Scientist: The target is a DUF458 domain-containing protein from the Parcubacteria group: MYSFKTASGAPCATDDVIREIVAFINAAPEREHRVIIGTDSQEFHDHTADFVTAIVVHRKGNGGRYFWRRIEGGTFHQLRDRIMREVMLSLEVAKVVLERLKKESISSTWSFEIHADVGVNGPTKLLIQEVVGIIRANDFVVHTKPDSYAASKVADRHC

The starting design is an 84-residue minibinder: MSKEELLERMTPVVEEMLDAVGASDEEKEDVLEDLEIAVEEGGAATFAFFQAAKIVSPAIAGGNPEAQKIVKEKSAELLEIAEQ

Modelled complex:
């Protein structure tokens, strides 16, 4: 029934999450902050999966806060379907959180991004362009696997 | 702290958290590869916050007090290391 929980597991409604993020950012307005949304899943022995969506506010070089939401999912027989559910859950949360944050008085530099659990080196390689495309079509900045590689080899990180 | 030292310190902490929640060998390998990439790209602190959130939930949902204790202690340790 709770929308989110803190790191300690305490319940945290969406309004509380927004207030905590704003308070955290405004406590150090001279610092750069990132708000990151991501979802990952855990498959159980009976092929059901749980999904955890995390909201992270990170102050570069100086700590952070995170909030999370677990949703019991259905049965998944294909990796693509599980990954697409992760993307959709992230988009749902990201739309609400970004819309709310844009209405707040935040006086420091901050960015908003979605991290997707796909990468060039693994079973999700063929999904990268689809996932990136969906997230960008919803006007979000997307990162695939933590600060690693874009889906395209043209985007060489050494350029 | 050097990237090599950061990776050396964070790796065993992440492994212990993943073991506590019963992660498969494949899941552990995937997460540890992501850690290596994150450290190389300067994203270790972001990785630590994101992975702590994603690991804490299964430990709490599983209802195992020992797993919950390990994950909470190790997530705090991971964040301290990453924020050096």
């Amino acid at each position: 029934m709770y929308s989110f929980k803190t790191a300690s597991g305490a319940p945290c409604a969406t309004d509380d999450v927004i207030r905590e993020i704003v308070a955290f950012i405004n406590a150090a307005p001279e610092r750069e902050h990132r708000v990151i949304i991501g979802t990952d899943s855990q498959e159980f022995h009976d092929h059901t999966a749980d999904f955890v969506t995390a909201i992270v506010v990170h102050r570069k070089g100086n700590g952070g806060r995170y909030f999370w939401r677990r949703i019991e999912g259905g049965t998944f027989h294909q990796l693509r379907d599980r990954i697409m559910r992760e993307v959709m859950l992230s988009l749902e949360v990201a739309k609400v959180v970004l819309e709310r944050l844009k209405k707040e008085s935040i006086s420091s530099t901050w960015s908003f991004e979605i991290h997707a659990d796909v990468g060039v080196n693994g079973p999700t390689k063929l999904l990268i362009q689809e996932v990136v495309g969906i997230i960008r079509a919803n006007d979000f900045v997307v990162h695939t696997k933590p600060d690693s590689y874009a889906a395209s080899k043209v985007a060489d990180r050494h350029c | 702290m050097s990237k090599e030292e950061l990776l050396e310190r964070m790796t065993p902490v992440v492994e212990e958290m993943l073991d506590a929640v019963g992660a498969s060998d494949e899941e552990k390998e995937d997460v540890l590869e992501d850690l290596e990439i994150a450290v190389e790209e300067g994203g270790a602190a972001t990785f630590a916050f994101f992975q702590a959130a994603k690991i804490v939930s299964p430990a709490i949902a599983g209802g195992n007090p020992e797993a919950q204790k390990i994950v909470k202690e190790k997530s705090a340790e991971l964040l301290e290391i990453a924020e050096q």

How does it sit?

Colleague: Every structure and effect here is computed, and none comes from a binding measurement. Binder helix 3 lies across the target's strands. Its F49 and F50 cover a patch around target V56, A52 and A53 meet target Y66, and S57 and I60 reach target W68. Binder K54 and D34 form salt bridges with target D40 and K145, respectively.

Scientist: What does I37->L/I60->F do to the binder?

Colleague: I37, in helix 2, grazes target P146 through Y149, while I60 rests on target W68. The modelled interaction gets stronger, making this the working design. F60 adds target S8 and G9, perhaps through its ring's longer reach, and L37 only brushes target Y149. The pose shifts, and binder G43 gains a backbone hydrogen bond with that tyrosine. Neither change can take sole credit.

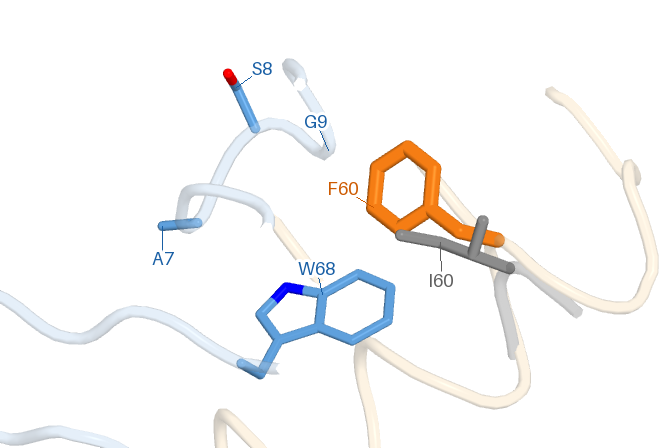
Binder I60->F near target S8, G9 and W68, with the old side chain gray, the new one orange and target residues blue. Only one of the repeated predictions is pictured each time, with dashes for its possible hydrogen bonds; the discussion ignores those that don't recur across predictions.

Scientist: And T46->F/F49->S/F60->L?

Colleague: T46 skims target R34, H115 and S148; F49 covers target V56, H58, G63 and G64; F60 meets target S8, G9 and W68. The predicted effect is strongly negative. No reliable pose emerges, though serine plausibly leaves nonpolar surface uncovered.

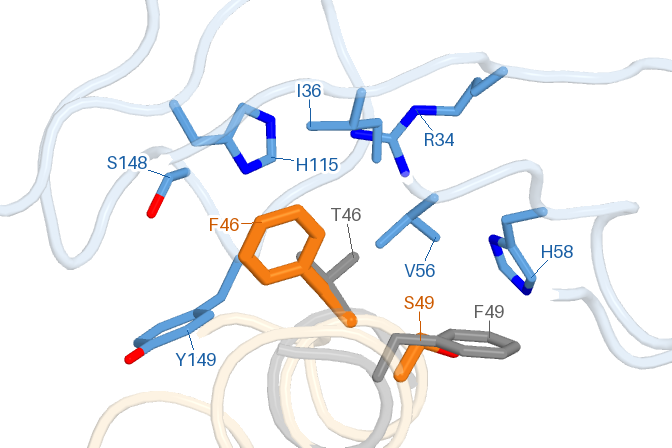
T46->F/F49->S overlaid on the earlier pose, near target R34, V56 and H58.

Scientist: What about S75->L/L79->I in helix 4?

Colleague: Both original residues lightly touch target Y66. The variant underperforms in silico. Its placement is uncertain, and such faint contacts don't explain the loss.

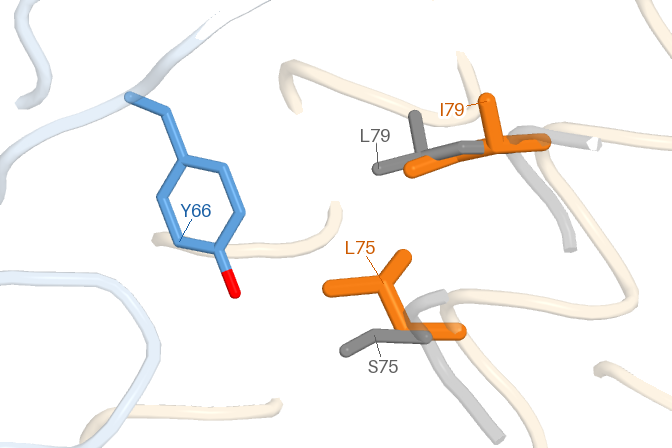
S75->L/L79->I beside target Y66.

Scientist: How does F60->R/K72->N fare?

Colleague: F60 lies between the target's S8 loop and W68, and K72, in helix 4, also meets target S8. The pair is predicted to diminish binding greatly. There is no dependable pose, but charged arginine may be a poor substitute for a packed ring.

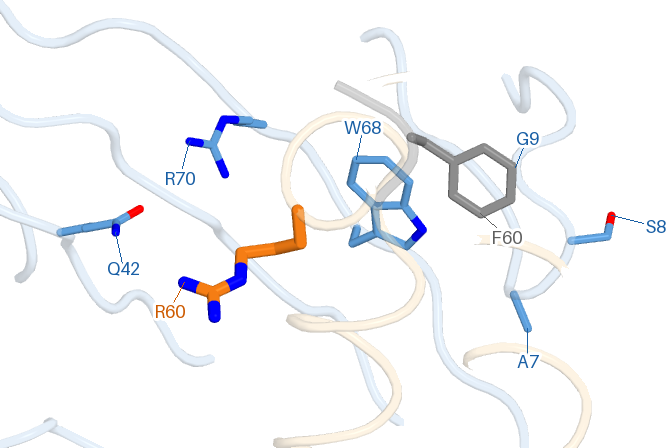
F60->R overlaid on the earlier pose, near target S8, G9 and W68.

Scientist: Suppose the changes are D34->S/F60->L?

Colleague: D34, in helix 2, pairs with target K145, and F60 spans target S8, G9 and W68. The modelled interaction gets weaker. The new contacts are uncertain, but serine cannot keep the salt bridge, and leucine may fall short of the loop.

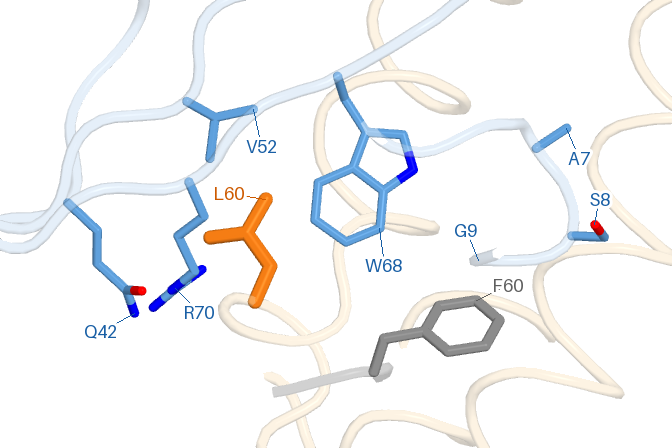
F60->L overlaid on the earlier pose, near target S8, G9 and W68.

Scientist: What happens with F49->M/K54->V?

Colleague: F49 sits against target V56 and H58, while K54 pairs with target D40. This underperforms badly in silico, with no settled pose. Valine removes the charge partner of that aspartate, a plausible cost, although methionine may contribute.

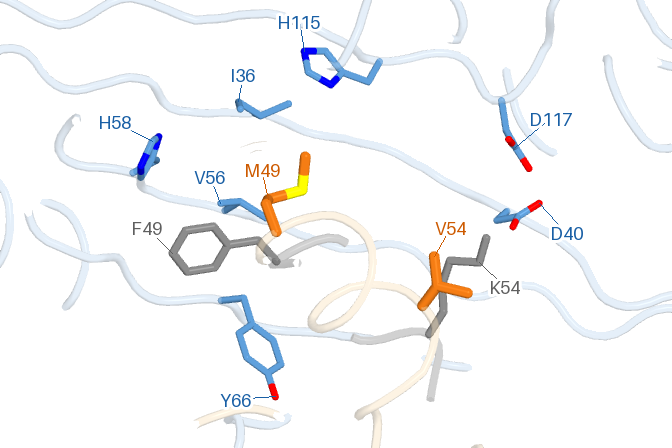
F49->M/K54->V overlaid on the earlier pose, near target D40, V56 and H58.

Scientist: And S57->T/A61->T?

Colleague: S57 touches target V52 and W68 and hydrogen-bonds to target R70, which A61 also contacts. Here the predicted effect is negative. The pose is unresolved; threonine branches close to the backbone, so two of them might strain helix 3.

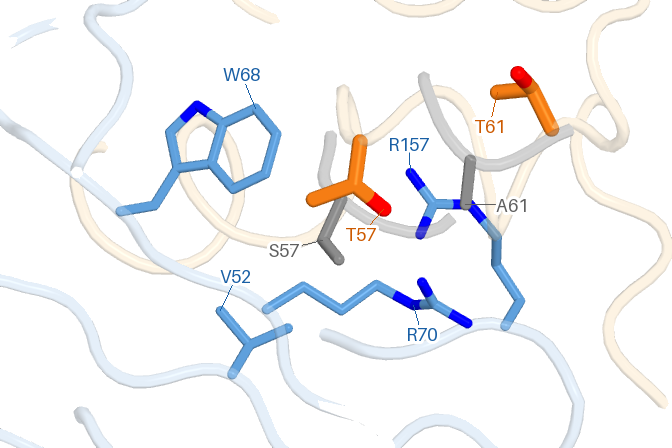
S57->T/A61->T near target V52, W68 and R70.

Scientist: What about tyrosines there, in S57->Y/A61->Y/L79->I?

Colleague: S57 and A61 face that same patch around target R70, and L79 grazes target Y66. Predicted binding is essentially unchanged, so the working design stays. Both tyrosines lie against target W68 and R70, and Y57 hydrogen-bonds to target D50 and R70. I79 has no steady contact, while binder L37 gains target P146. There appears to be room for rings, but added contacts need not bring a net gain.

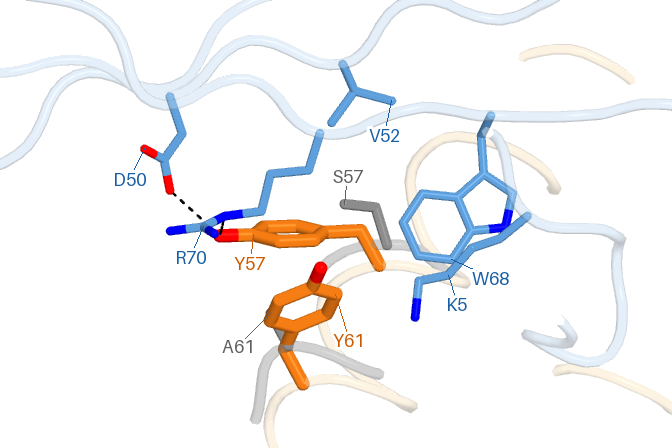
S57->Y/A61->Y near target D50, V52, W68 and R70.

Scientist: What follows from F47->Q/K72->D?

Colleague: F47, in helix 3, leans on target Y149, and K72 on target S8. The modelled interaction becomes much weaker. With no trustworthy pose, lost aromatic packing and the charge reversal both remain possible causes.

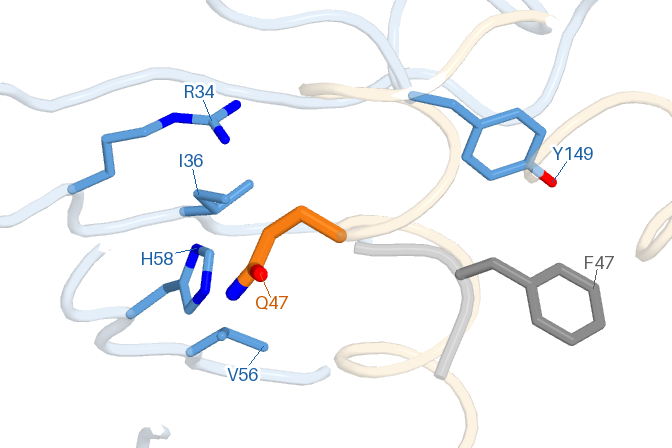
F47->Q overlaid on the earlier pose, near target I36 and Y149.

Scientist: How about A52->S/L79->Y?

Colleague: A52 nestles against target Y66, which L79 just reaches. A large drop in binding is predicted, and the binder has no clear placement. Serine's hydroxyl may suit that ring less than a methyl does, or the added tyrosine may crowd it.

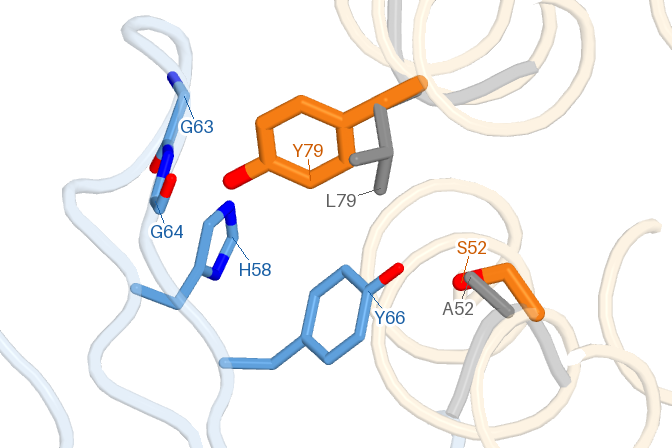
A52->S/L79->Y overlaid on the earlier pose, near target G63 and Y66.

Scientist: And F47->W/F49->I/A52->G?

Colleague: F47 contacts target Y149, F49 the target's V56 patch, and A52 target Y66. The predicted effect is sharply negative. No pose is convincing. Glycine could loosen the helix, while the other changes reshape its packing surface.

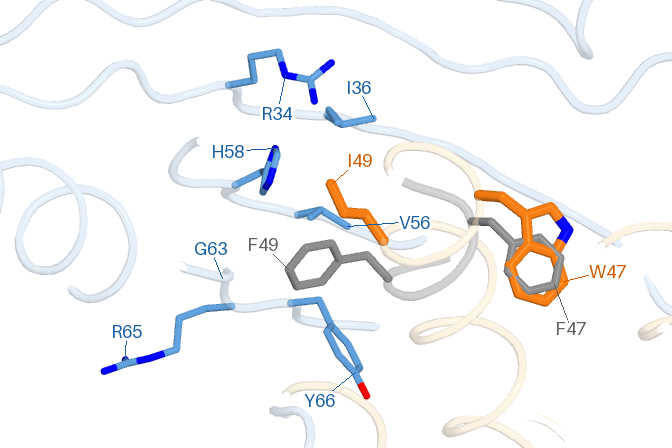
F47->W/F49->I near target I36, V56, H58 and Y66.

Scientist: What does F50->K/A53->E/F60->Y do?

Colleague: F50 covers target I36, I37, G38, A54 and V56; A53 meets target Y66; F60 reaches target S8, G9 and W68. In silico, this underperforms by a wide margin and lacks a reliable pose. Burying charges against largely nonpolar surface is a likely penalty.

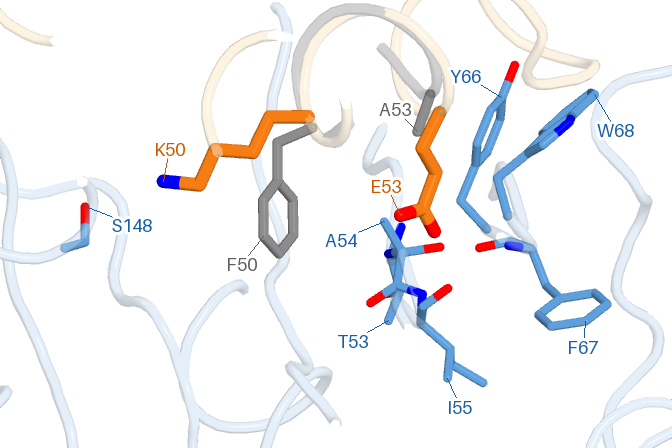
F50->K/A53->E overlaid on the earlier pose, near target A54, Y66 and W68.

Scientist: What about F50->I/S57->Q?

Colleague: F50 occupies that nonpolar patch, and S57 hydrogen-bonds to target R70. The changes are predicted to diminish binding steeply. The geometry is uncertain, but isoleucine may not fill the ring's space, and glutamine may disturb the hydrogen bond.

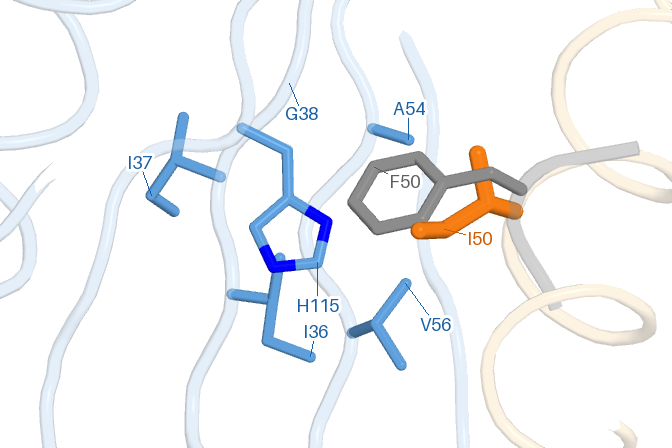
F50->I near target I36, G38, A54 and V56.

Scientist: How does E41->K/F49->L compare?

Colleague: E41, in helix 2, touches target P146 and Y149; F49 covers target V56, H58, G63 and G64. The variant outperforms the working design in silico and replaces it. K41 keeps the same neighbours, and L49 keeps all but G63. Elsewhere, binder L37 meets target P146, L79 meets target G63, and S75 hydrogen-bonds to target Y66. Leucine may let the helices settle closer, though the charge reversal could also matter.

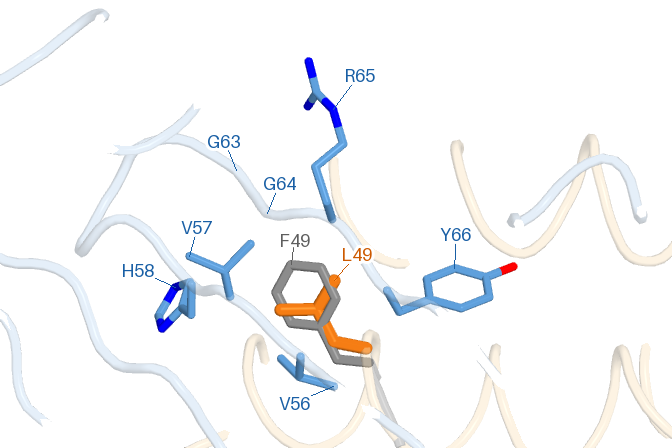
F49->L near target V56, H58, G63 and G64.

Scientist: And A45->E/V56->L/P58->R, all in helix 3?

Colleague: Binder A45 rests on target H58, binder V56 on target Y66 and W68, and P58 grazes target R70. Together the changes are predicted to boost binding greatly, and all enter the working design. E45 hydrogen-bonds to target H58 and the backbone of target G61, N62 and G63. L56 meets target A7 and W68, R58 target Q42, and S57 now presses against target R70. Binder F60 loses target S8, and the recent S75 and L79 contacts disappear. Glutamate may anchor the loop, and removing proline may steady the helix, but their shares can't be separated.

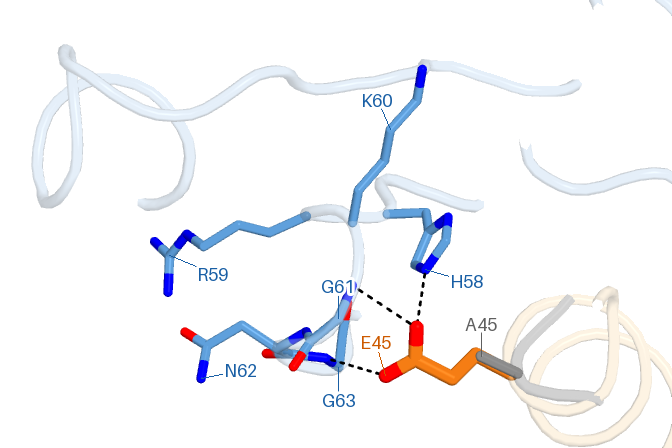
A45->E near target H58, G61, N62 and G63.

Scientist: What happens with R58->P/F60->I?

Colleague: R58 lies against target Q42, and F60 against target G9 and W68. Restoring these starting residues makes the modelled interaction far weaker. P58 has no lasting contact, and I60 keeps only target W68. Binder D34 loses a hydrogen bond to target Y149, while F50 and S57 lose packing with target G38 and R70, respectively. These scattered losses suggest a poorer seat overall.

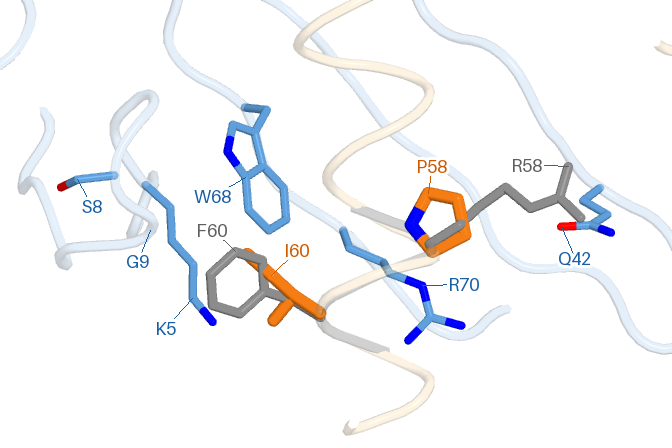
R58->P/F60->I near target G9, Q42 and W68.

Scientist: What about K41->V/A52->L/S57->Y?

Colleague: K41 touches target Y149, A52 target Y66, and S57 target V52, W68 and R70. The predicted effect is heavily negative, with no credible pose. Since Y57 was tolerated in another combination, crowding by L52 or the loss of lysine seems the likelier cause.

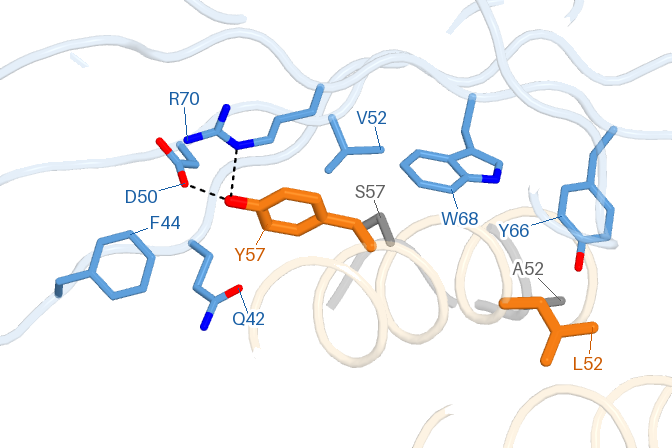
A52->L/S57->Y near target V52, Y66, W68 and R70.

Scientist: And D34->Y/K41->W?

Colleague: D34 forms its salt bridge with target K145 and hydrogen-bonds to target Y149, where K41 also rests. This variant underperforms severely in silico. Y34 merely brushes target P146, and W41 target A150. Target Y149 also loses its packing with binder A38 and its backbone bond with binder G43. The bulky rings probably disrupt a close, partly polar fit.

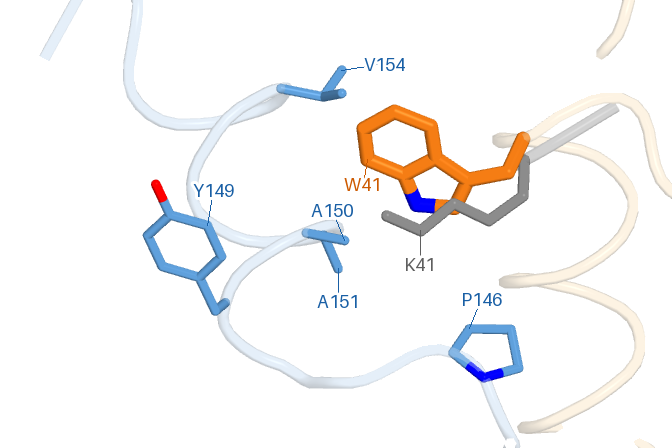
K41->W near target P146, Y149 and A150.

Scientist: Which design comes out best overall?

Colleague: The one carrying I37->L/E41->K/A45->E/F49->L/V56->L/P58->R/I60->F. It far outperforms the start in silico, with a confidently predicted interface.

Its sequence is: MSKEELLERMTPVVEEMLDAVGASDEEKEDVLEDLELAVEKGGAETFALFQAAKILSRAFAGGNPEAQKIVKEKSAELLEIAEQ

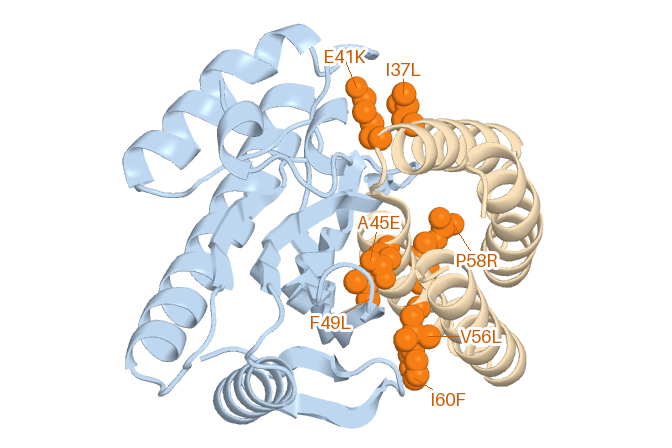
The final complex, with the target pale blue, the binder pale orange and side chains that differ from the start as orange spheres.

Scientist: So what does this target want from a binder?

Colleague: The predictions favor a helix with a nonpolar centre laid across the strands. That means phenylalanine at binder position 50 and leucine at 49 around target V56, small alanines at 52 and 53 against target Y66, and leucine at 56 and phenylalanine at 60 beside target W68.

Around that centre, they favor matched polar groups: binder E45 for target H58 and the following loop, K54 for target D40, S57 for target R70, and arginine rather than proline at 58, near target Q42. Helix 2 provides another anchor, with D34 pairing with target K145 while L37, A38 and K41 surround target Y149, whose backbone bonds to binder G43.

They disfavor variants that put charge into the centre, remove the salt bridges, replace F50, A52 or F60, or load positions 34 and 41 with rings. Positions 57 and 61 accept tyrosines without evident benefit, but fare worse with threonines. Because every variant combines changes, these single-position preferences remain inferences.